# Minibinder design review: a Commensalibacter sugar phosphotransferase system protein

Target, a sugar phosphotransferase system protein from Commensalibacter: MTRQVLFSADDFGLSVEVNEAIEIAHHRGVLNTANLMIGGAAAQDAIKRAKKMPNLKVGLHLVVIEGPAILPYSEIPSIINTDNQFPSDQLKMGIDYFFNKKKQYQLRREIKAQLQAFIDTGLALDHVDVHKHMHLHPSVGKMLIELCKKFNVRNIRVPHEPFKILMAIDKTNYKENFGNILVQYWTNILKYQLRRSNMRYLDWCFGLSWCGHMNFEKISKLLVNLPNGRSEIFFHPSISHTGLYQNLMPDYEPTRELETLCHPDLPKILQENNIIPITWDNVR

Starting binder: GREERAKLLRKASRGAAARIRKAPAEGDADDKQWAKVFLSMLFYPFAQEFGGPDPEILRLDRETMSL

A model of the two together, with the target as the first chain:
């Protein structure tokens, strides 16, 4: 049975420091996939870099909570504040996205606008993933599938992280609980819906439980224990942990994640364990 | 507060269950599945805040599971 891995980086476009780290990891490390925040403060810098790196596959990092929208308040006033930020009450927003028709209409317009904004960059839209995995939410997931068909993008991240593998690696800090069981159920339903719609997904996704802390020791053990099939391992690299990124994600270790992606022993571990690095081009 | 969030979760659970019960058989199979997923998602925030899943939400889930 074949084991394949896609190394990806989130938050492309968040800051110049993140963008530079992704460029370094692509040229000197194993990174061939990045996820662009089209509304990020440094999105234009990211786009400029991406156009000079044709072998870096760039997808849309869709933001529908906890971040900026790209449509102005005047067009979507029921789902953002006057600072063009989504509200902080995730539970209320999740309930409203399921029941409130006005908010659903405005949400659909925003998702379409982010997809269109990506297309307008001139970059090939390689795949889509969703900030805070909000496409597990039924309304967001359904809208995303419908709109991705219209934009002819078929590659969608499913955040299915197998906890049995994590327990084998870090038994003292990872235990089966009710939440893990629910997330597996939700990711299996999303996979089913994607299959019915001729969408593609990878089998496994790593980076949720260790988010911001993807150091080389952990990644080495993960690769040795990588399950059969296609796995994504996603990272949050930056050349420094200062400014906006530090304020947003104070607990992250993004310089260590960059070091991991560039670690000289990583390609050797892949070869020794017969793990094939891939991009979405390798997914049928 | 805490009481208000419990009311919100219970109301949302009843709304999801009602949607599951009213979905037509054909053409709404995916909508019914999505509503079942949404109902199950309400377990998590309730369990985190109150130390376990709410009996009303569990009952609604069991009653709608086979529909």
């Amino acid at each position: 049975m074949t084991r394949q891995v896609l190394f990806s980086a989130d938050d492309f476009g968040l800051s110049v420091e993140v963008n530079e780290a992704i460029e370094i990891a692509h040229h000197r490390g194993v990174l061939n996939t990045a996820n662009l925040m089209i509304g990020g403060a440094a999105a234009q810098d990211a786009i400029k870099r991406a156009k000079k790196m044709p072998n870096l596959k760039v997808g849309l990092h869709l933001v529908v909570i906890e971040g900026p929208a790209i449509l102005p308040y005047s067009e979507i006033p029921s789902i953002i504040n006057t600072d063009n930020q989504f509200p902080s009450d995730q539970l209320k927003m999740g309930i409203d996205y399921f029941f409130n028709k006005k908010k659903q209409y405005q949400l659909r317009r925003e998702i379409k606008a982010q997809l269109q904004a990506f297309i307008d960059t001139g970059l090939a839209l390689d795949h889509v993933d969703v900030h805070k995995h909000m496409h597990l939410h039924p309304s967001v997931g359904k809208m995303l599938i419908e709109l991705c068909k219209k934009f002819n993008v078929r590659n969608i991240r499913v955040p299915h992280e197998p906890f049995k593998i994590l327990m084998a690696i870090d038994k003292t800090n990872y235990k089966e609980n009710f939440g893990n069981i629910l997330v597996q159920y939700w990711t299996n339903i999303l996979k089913y819906q994607l299959r019915r719609s001729n969408m593609r997904y990878l089998d496994w996704c790593f980076g949720l439980s260790w988010c911001g802390h993807m150091n080389f020791e952990k990644i080495s053990k993960l690769l040795v224990n990588l399950p059969n099939g296609r796995s994504e391992i996603f990272f949050h690299p930056s050349i420094s942990h200062t400014g906006l990124y530090q304020n947003l994600m104070p607990d992250y270790e993004p310089t260590r994640e960059l070091e991991t992606l560039c670690h000289p022993d990583l390609p050797k571990i892949l070869q020794e364990n017969n793990i094939i690095p891939i991009t979405w081009d390798n997914v049928r | 507060g805490r009481e208000e969030r419990a009311k919100l979760l219970r109301k949302a659970s009843r709304g999801a269950a009602a949607r599951i019960r009213k979905a037509p058989a054909e053409g709404d199979a995916d909508d019914k599945q999505w509503a079942k997923v949404f109902l199950s998602m309400l377990f998590y925030p309730f369990a985190q805040e109150f130390g376990g899943p709410d009996p009303e939400i569990l009952r609604l889930d069991r009653e709608t599971m086979s529909l």

All structures and outcomes here come from computation rather than measurement.

## The target's L91, F98 and P138 surfaces

Round 1 makes two changes to the starting binder, R5V and F38R. R5, in helix 1, forms a salt bridge with target D89 and rests on L91, while F38, in helix 2, sits against target I95, F98, F99 and P138. Introduced together, the changes give a severely compromised predicted affinity. The variant cannot be placed reliably, but a charge in a hydrophobic patch and a lost salt bridge are both plausible causes.

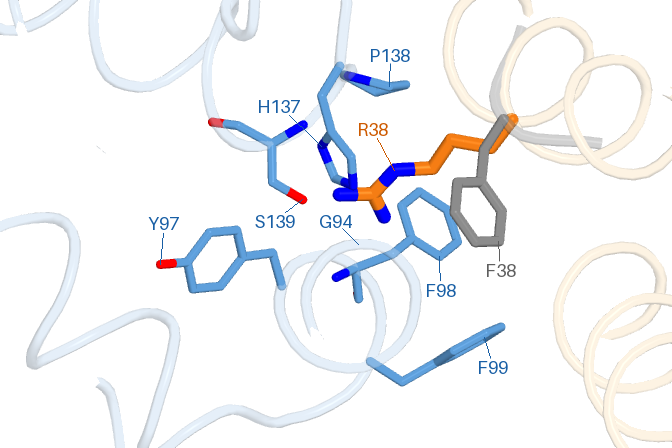
F38R, overlaid on the earlier pose near target F98, F99 and P138, with the old side chain gray, the new one orange and target residues blue. Throughout, dashed lines are the polar contacts of just the one model drawn; the text follows the consensus of the predictions, so the two can differ.

Round 2 returns to the starting template for R5K and R19T. R5 pairs with target D89, and R19, further along helix 1, lies on target F98 and hydrogen-bonds to its backbone. With these changes introduced, predicted affinity falls sharply. No dependable binding mode emerges. Lysine keeps the charge, so either arginine's shape matters at position 5, threonine is too short at 19, or perhaps both.

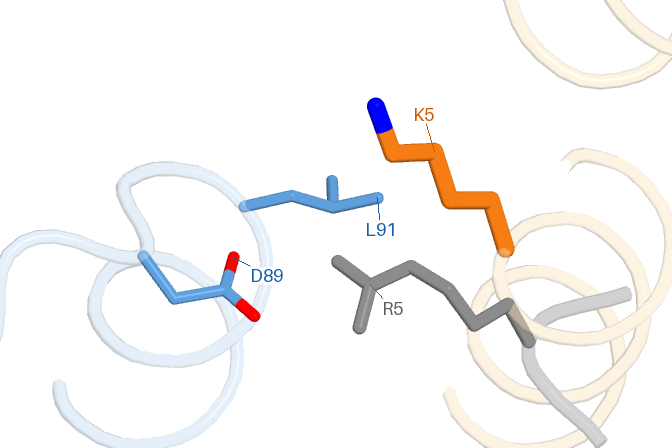
R5K beside target D89 and L91.

Round 3 combines L9Y and W34D. L9 in helix 1 touches target L91, and W34 in helix 2 touches target P138 and Q193. The predicted effect is favorable for binding, and this variant becomes the template. Y9 stays on L91, while D34 keeps P138 and adds a salt bridge to target K142. Binder L8 gains target L91 and K92, and R19 gains F99, although binder D30 and Q33 lose their hydrogen bonds to Q193. The new charge pair may explain the gain, but Y9 could also contribute.

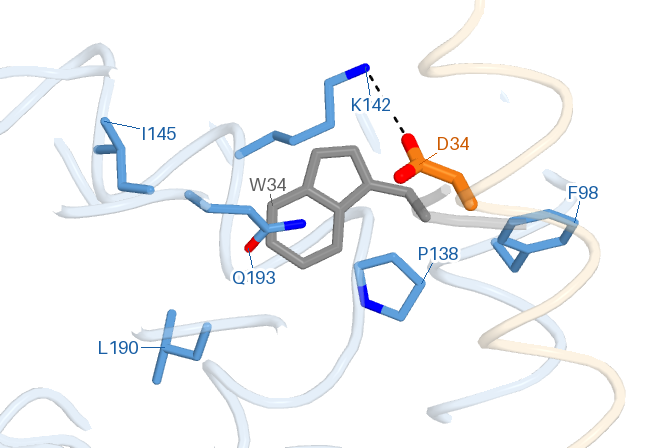
W34D among target P138, K142 and Q193.

Round 4 tries F38I and M41N in helix 2. F38 now contacts target G94, I95, F98, F99 and H137, while M41 spans target L136, H137, P138 and W186. The pair greatly compromises computed affinity. I38 reaches F98, H137 and P138, and N41 retains only W186, hydrogen-bonding to it as binder S40 loses its own bond there. A short polar amide probably cannot replace methionine's hydrophobic reach.

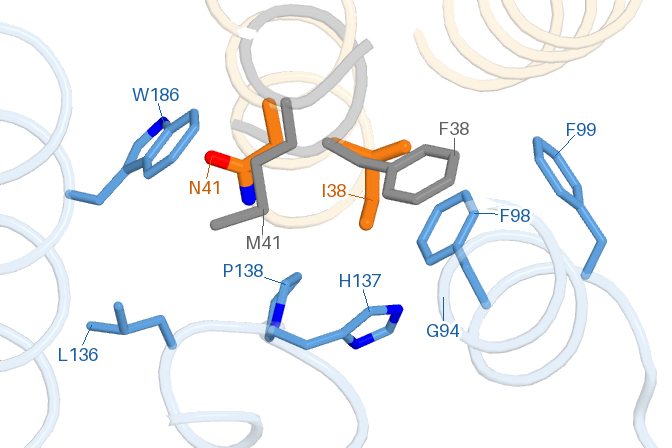
F38I and M41N with target F98, L136, H137, P138 and W186.

Round 5 places Y9Q and A12W in helix 1, where Y9 meets target L91 and A12 meets target I95. Engineered into the template, they loosen predicted binding drastically. The modelled placement is too uncertain to assign contacts. Tryptophan may not fit where alanine approaches the target closely, and glutamine offers L91 less nonpolar surface.

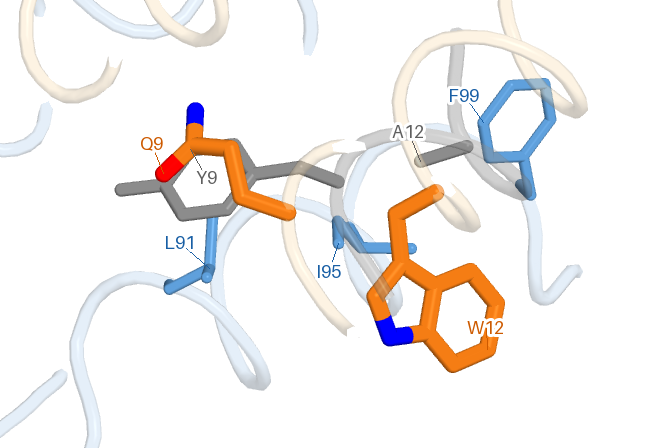
A12W and Y9Q near target L91, I95 and F99.

Round 6 pairs Y9E with F38N, replacing the rings that face target L91 and the patch around F98. The resulting binder has a much lower predicted affinity and no trustworthy docked arrangement. Both changes put polar groups against hydrophobic surface, where shedding water is likely to be costly.

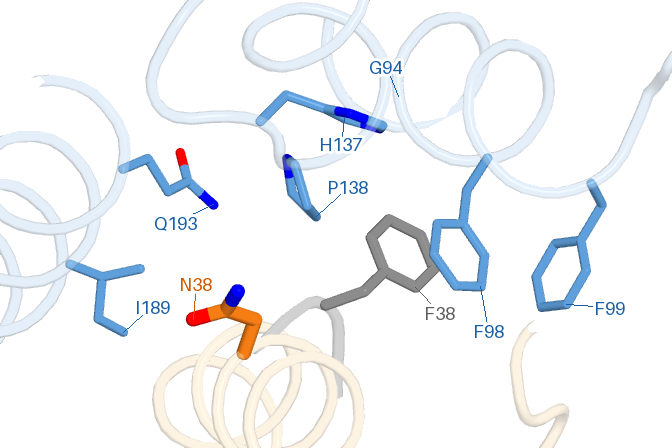
F38N, overlaid on the earlier pose, with target F98, F99, H137 and P138.

## Along the target's D89 to F99 stretch

Round 7 introduces R19M and P45M. In the template, R19 lies against target F98 and F99, while P45 in helix 2 has no consistent partner. With both methionines in place, predicted affinity rises markedly, and the variant becomes the template. M19 keeps both phenylalanines, and M45 reaches target Q90 and L91. Nearby, binder F43 picks up target L182, and Y44 picks up W186. Methionine plausibly suits the aromatic pair better than a charged residue does, and replacing proline may both relax the helix and fill a gap. Neither change is tested alone.

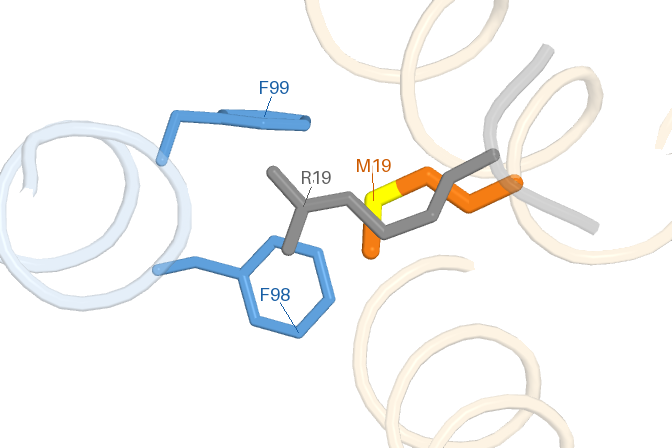
R19M beside target F98 and F99.

Round 8 tests R5V with L8M. R5 engages target D89 and L91, and L8, a helical turn away, touches target L91, K92 and I95. The computed effect is unfavorable for binding. M8 keeps leucine's partners, but V5 loses the salt bridge and only grazes L91, and binder M45 slips off target Q90. The missing arginine is therefore the likelier cause.

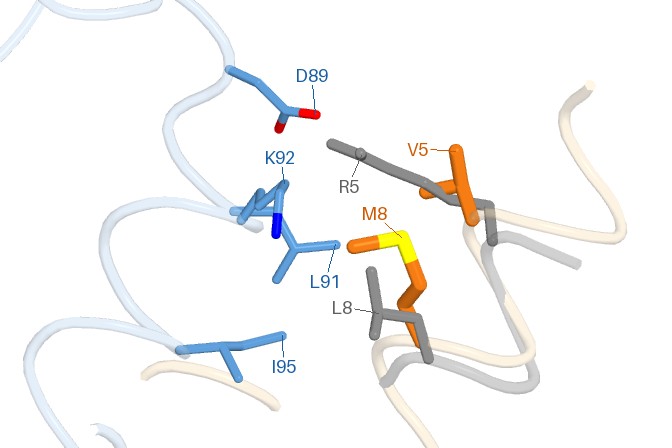
L8M and R5V with target D89, L91, K92 and I95.

## Around target F98, P138 and K142

Round 9 makes Q33E and F38I in helix 2. Q33 only brushes target I189 and Q193, whereas F38 occupies the patch around target F98. The changes largely spare predicted affinity, and the template is unchanged. E33 has no stable contact, and I38 touches F98, H137 and P138. A smaller hydrophobic residue thus seems acceptable at 38, which casts suspicion on M41N in round 4, though that template differs.

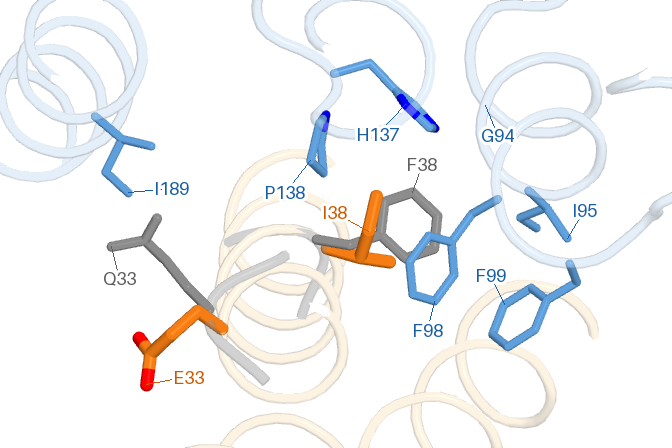
F38I and Q33E with target F98, H137, P138 and I189.

Round 10 combines D34F and M41V. D34 touches target P138 and pairs with K142, while M41 stretches across target L136, H137, P138 and W186. Built into the template, the changes greatly loosen modelled binding. F34 contacts P138, K142 and Q193, but the salt bridges to K142 from both binder D34 and D31 are gone. V41 holds only W186, as asparagine does in round 4. Lost charge pairing and shorter reach could each be responsible.

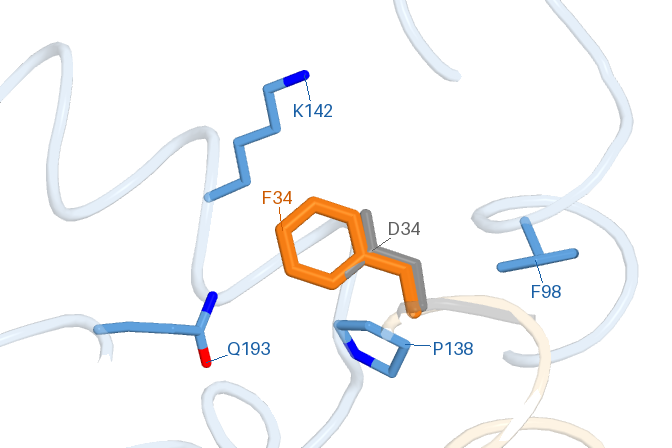
D34F among target F98, P138, K142 and Q193.

Round 11 tries D30E and F38L. D30 in helix 2 forms a salt bridge with target R196, and F38 contacts target G94, I95, F98, F99 and H137. Together the changes leave predicted affinity roughly conserved, and neither is carried forward. E30 bridges to both R196 and K142, while binder D31 loses K142. L38 keeps just F98 and F99. Leucine may be sufficient here, or glutamate may offset a small packing loss.

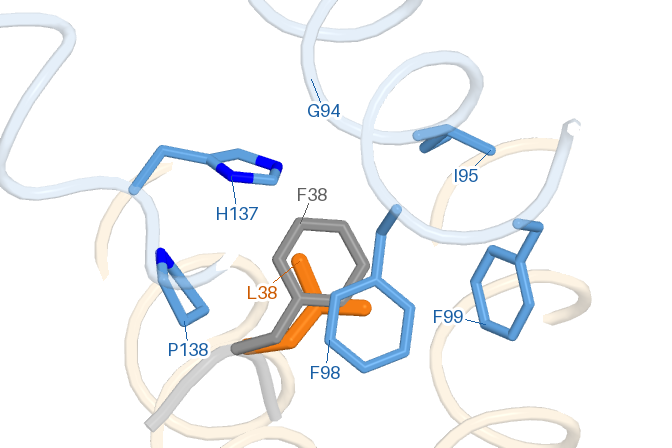
F38L with target I95, F98, F99 and H137.

Round 12 puts G15N and M19L in helix 1. G15 lies at the fringe of target F99, and M19 covers both F98 and F99. With these introduced, computed affinity holds about steady, so the template stays. N15 now rests on F99, and L19 keeps both rings. Leucine appears to stand in for methionine, while the added contact at 15 brings no evident benefit.

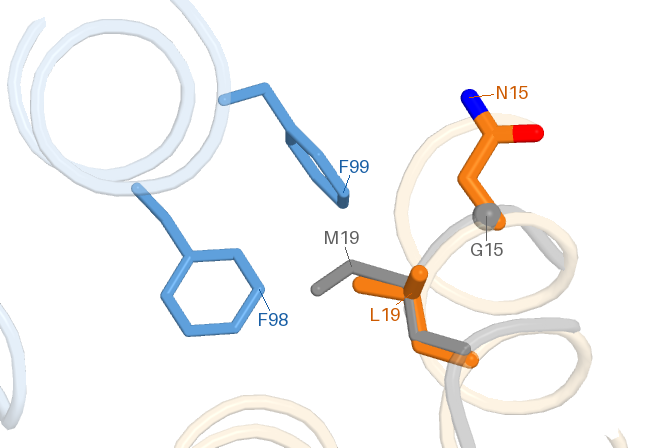
M19L and G15N beside target F98 and F99.

## The target's F178 to I189 stretch

Round 13 makes P24H in helix 1 and D61F in helix 3. Neither original residue contacts the target consistently. The predicted effect on binding is favorable, and both changes enter the template. H24 remains off the interface, but F61 settles on target F178 and L182, and binder M65 gains target Y185. Binder D31 loses its salt bridge to K142, and M41 loses P138. Extra hydrophobic coverage from helix 3 is the likely explanation, although a role for H24 cannot be excluded.

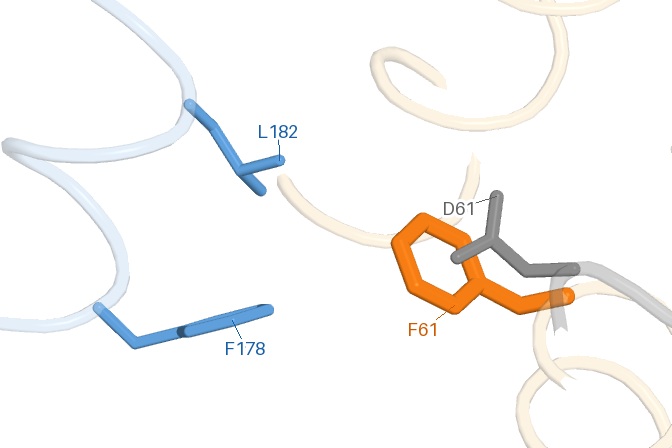
D61F near target F178 and L182.

Round 14 tests V37L and F43Y in helix 2. V37 touches target P138, Y185 and I189, and F43 touches target F178. The pair leaves predicted affinity essentially unchanged and is not kept. L37 trades I189 for W186, Y43 adds L182, and binder Y44 gains target V183. These conservative changes seem to rearrange packing that is already adequate.

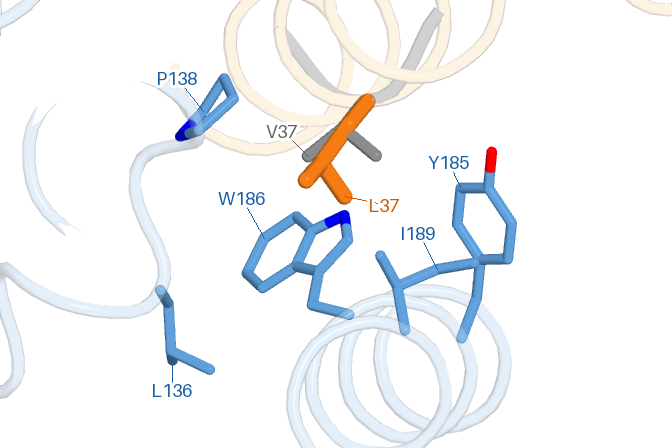
V37L among target P138, Y185, W186 and I189.

## The whole interface

The best design is the round 13 template, carrying L9Y, R19M, P24H, W34D, P45M and D61F. It is predicted to bind far better than the starting binder, and its interface is modelled with confidence.

Its sequence: GREERAKLYRKASRGAAAMIRKAHAEGDADDKQDAKVFLSMLFYMFAQEFGGPDPEILRLFRETMSL

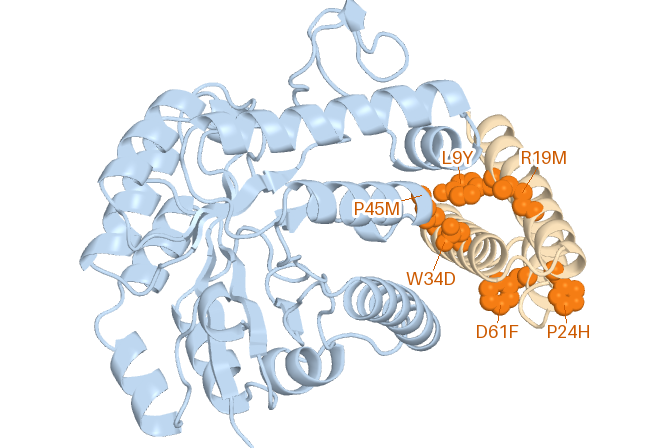
The final complex, with the target pale blue, the binder pale orange and side chains that differ from the start as orange spheres.

The predictions favor a broad hydrophobic face bordered by salt bridges, though each positional preference is inferred from paired changes. On binder helix 1, they favor arginine at 5 for target D89, and nonpolar bulk at 8 and 9 around target L91. Position 12 appears best kept small against target I95, while methionine or leucine at 19 suits target F98 and F99.

On helix 2, they favor acidic residues at 30 and 34, facing target R196 and K142, and a hydrophobic residue at 38, where phenylalanine, isoleucine and leucine all appear workable. Methionine is favored at 41 to span target L136, H137 and W186, and at 45 to reach target Q90 and L91. Binder V37, F43, Y44, F61 and M65 cover the target's F178 to I189 stretch, where S40 supplies a hydrogen bond to W186.

The predictions disfavor variants that replace R5, put polar or charged residues at 38, use glutamine or glutamate at 9, or add tryptophan's bulk at 12. The same caution applies to threonine at 19, phenylalanine at 34 and a shortened side chain at 41.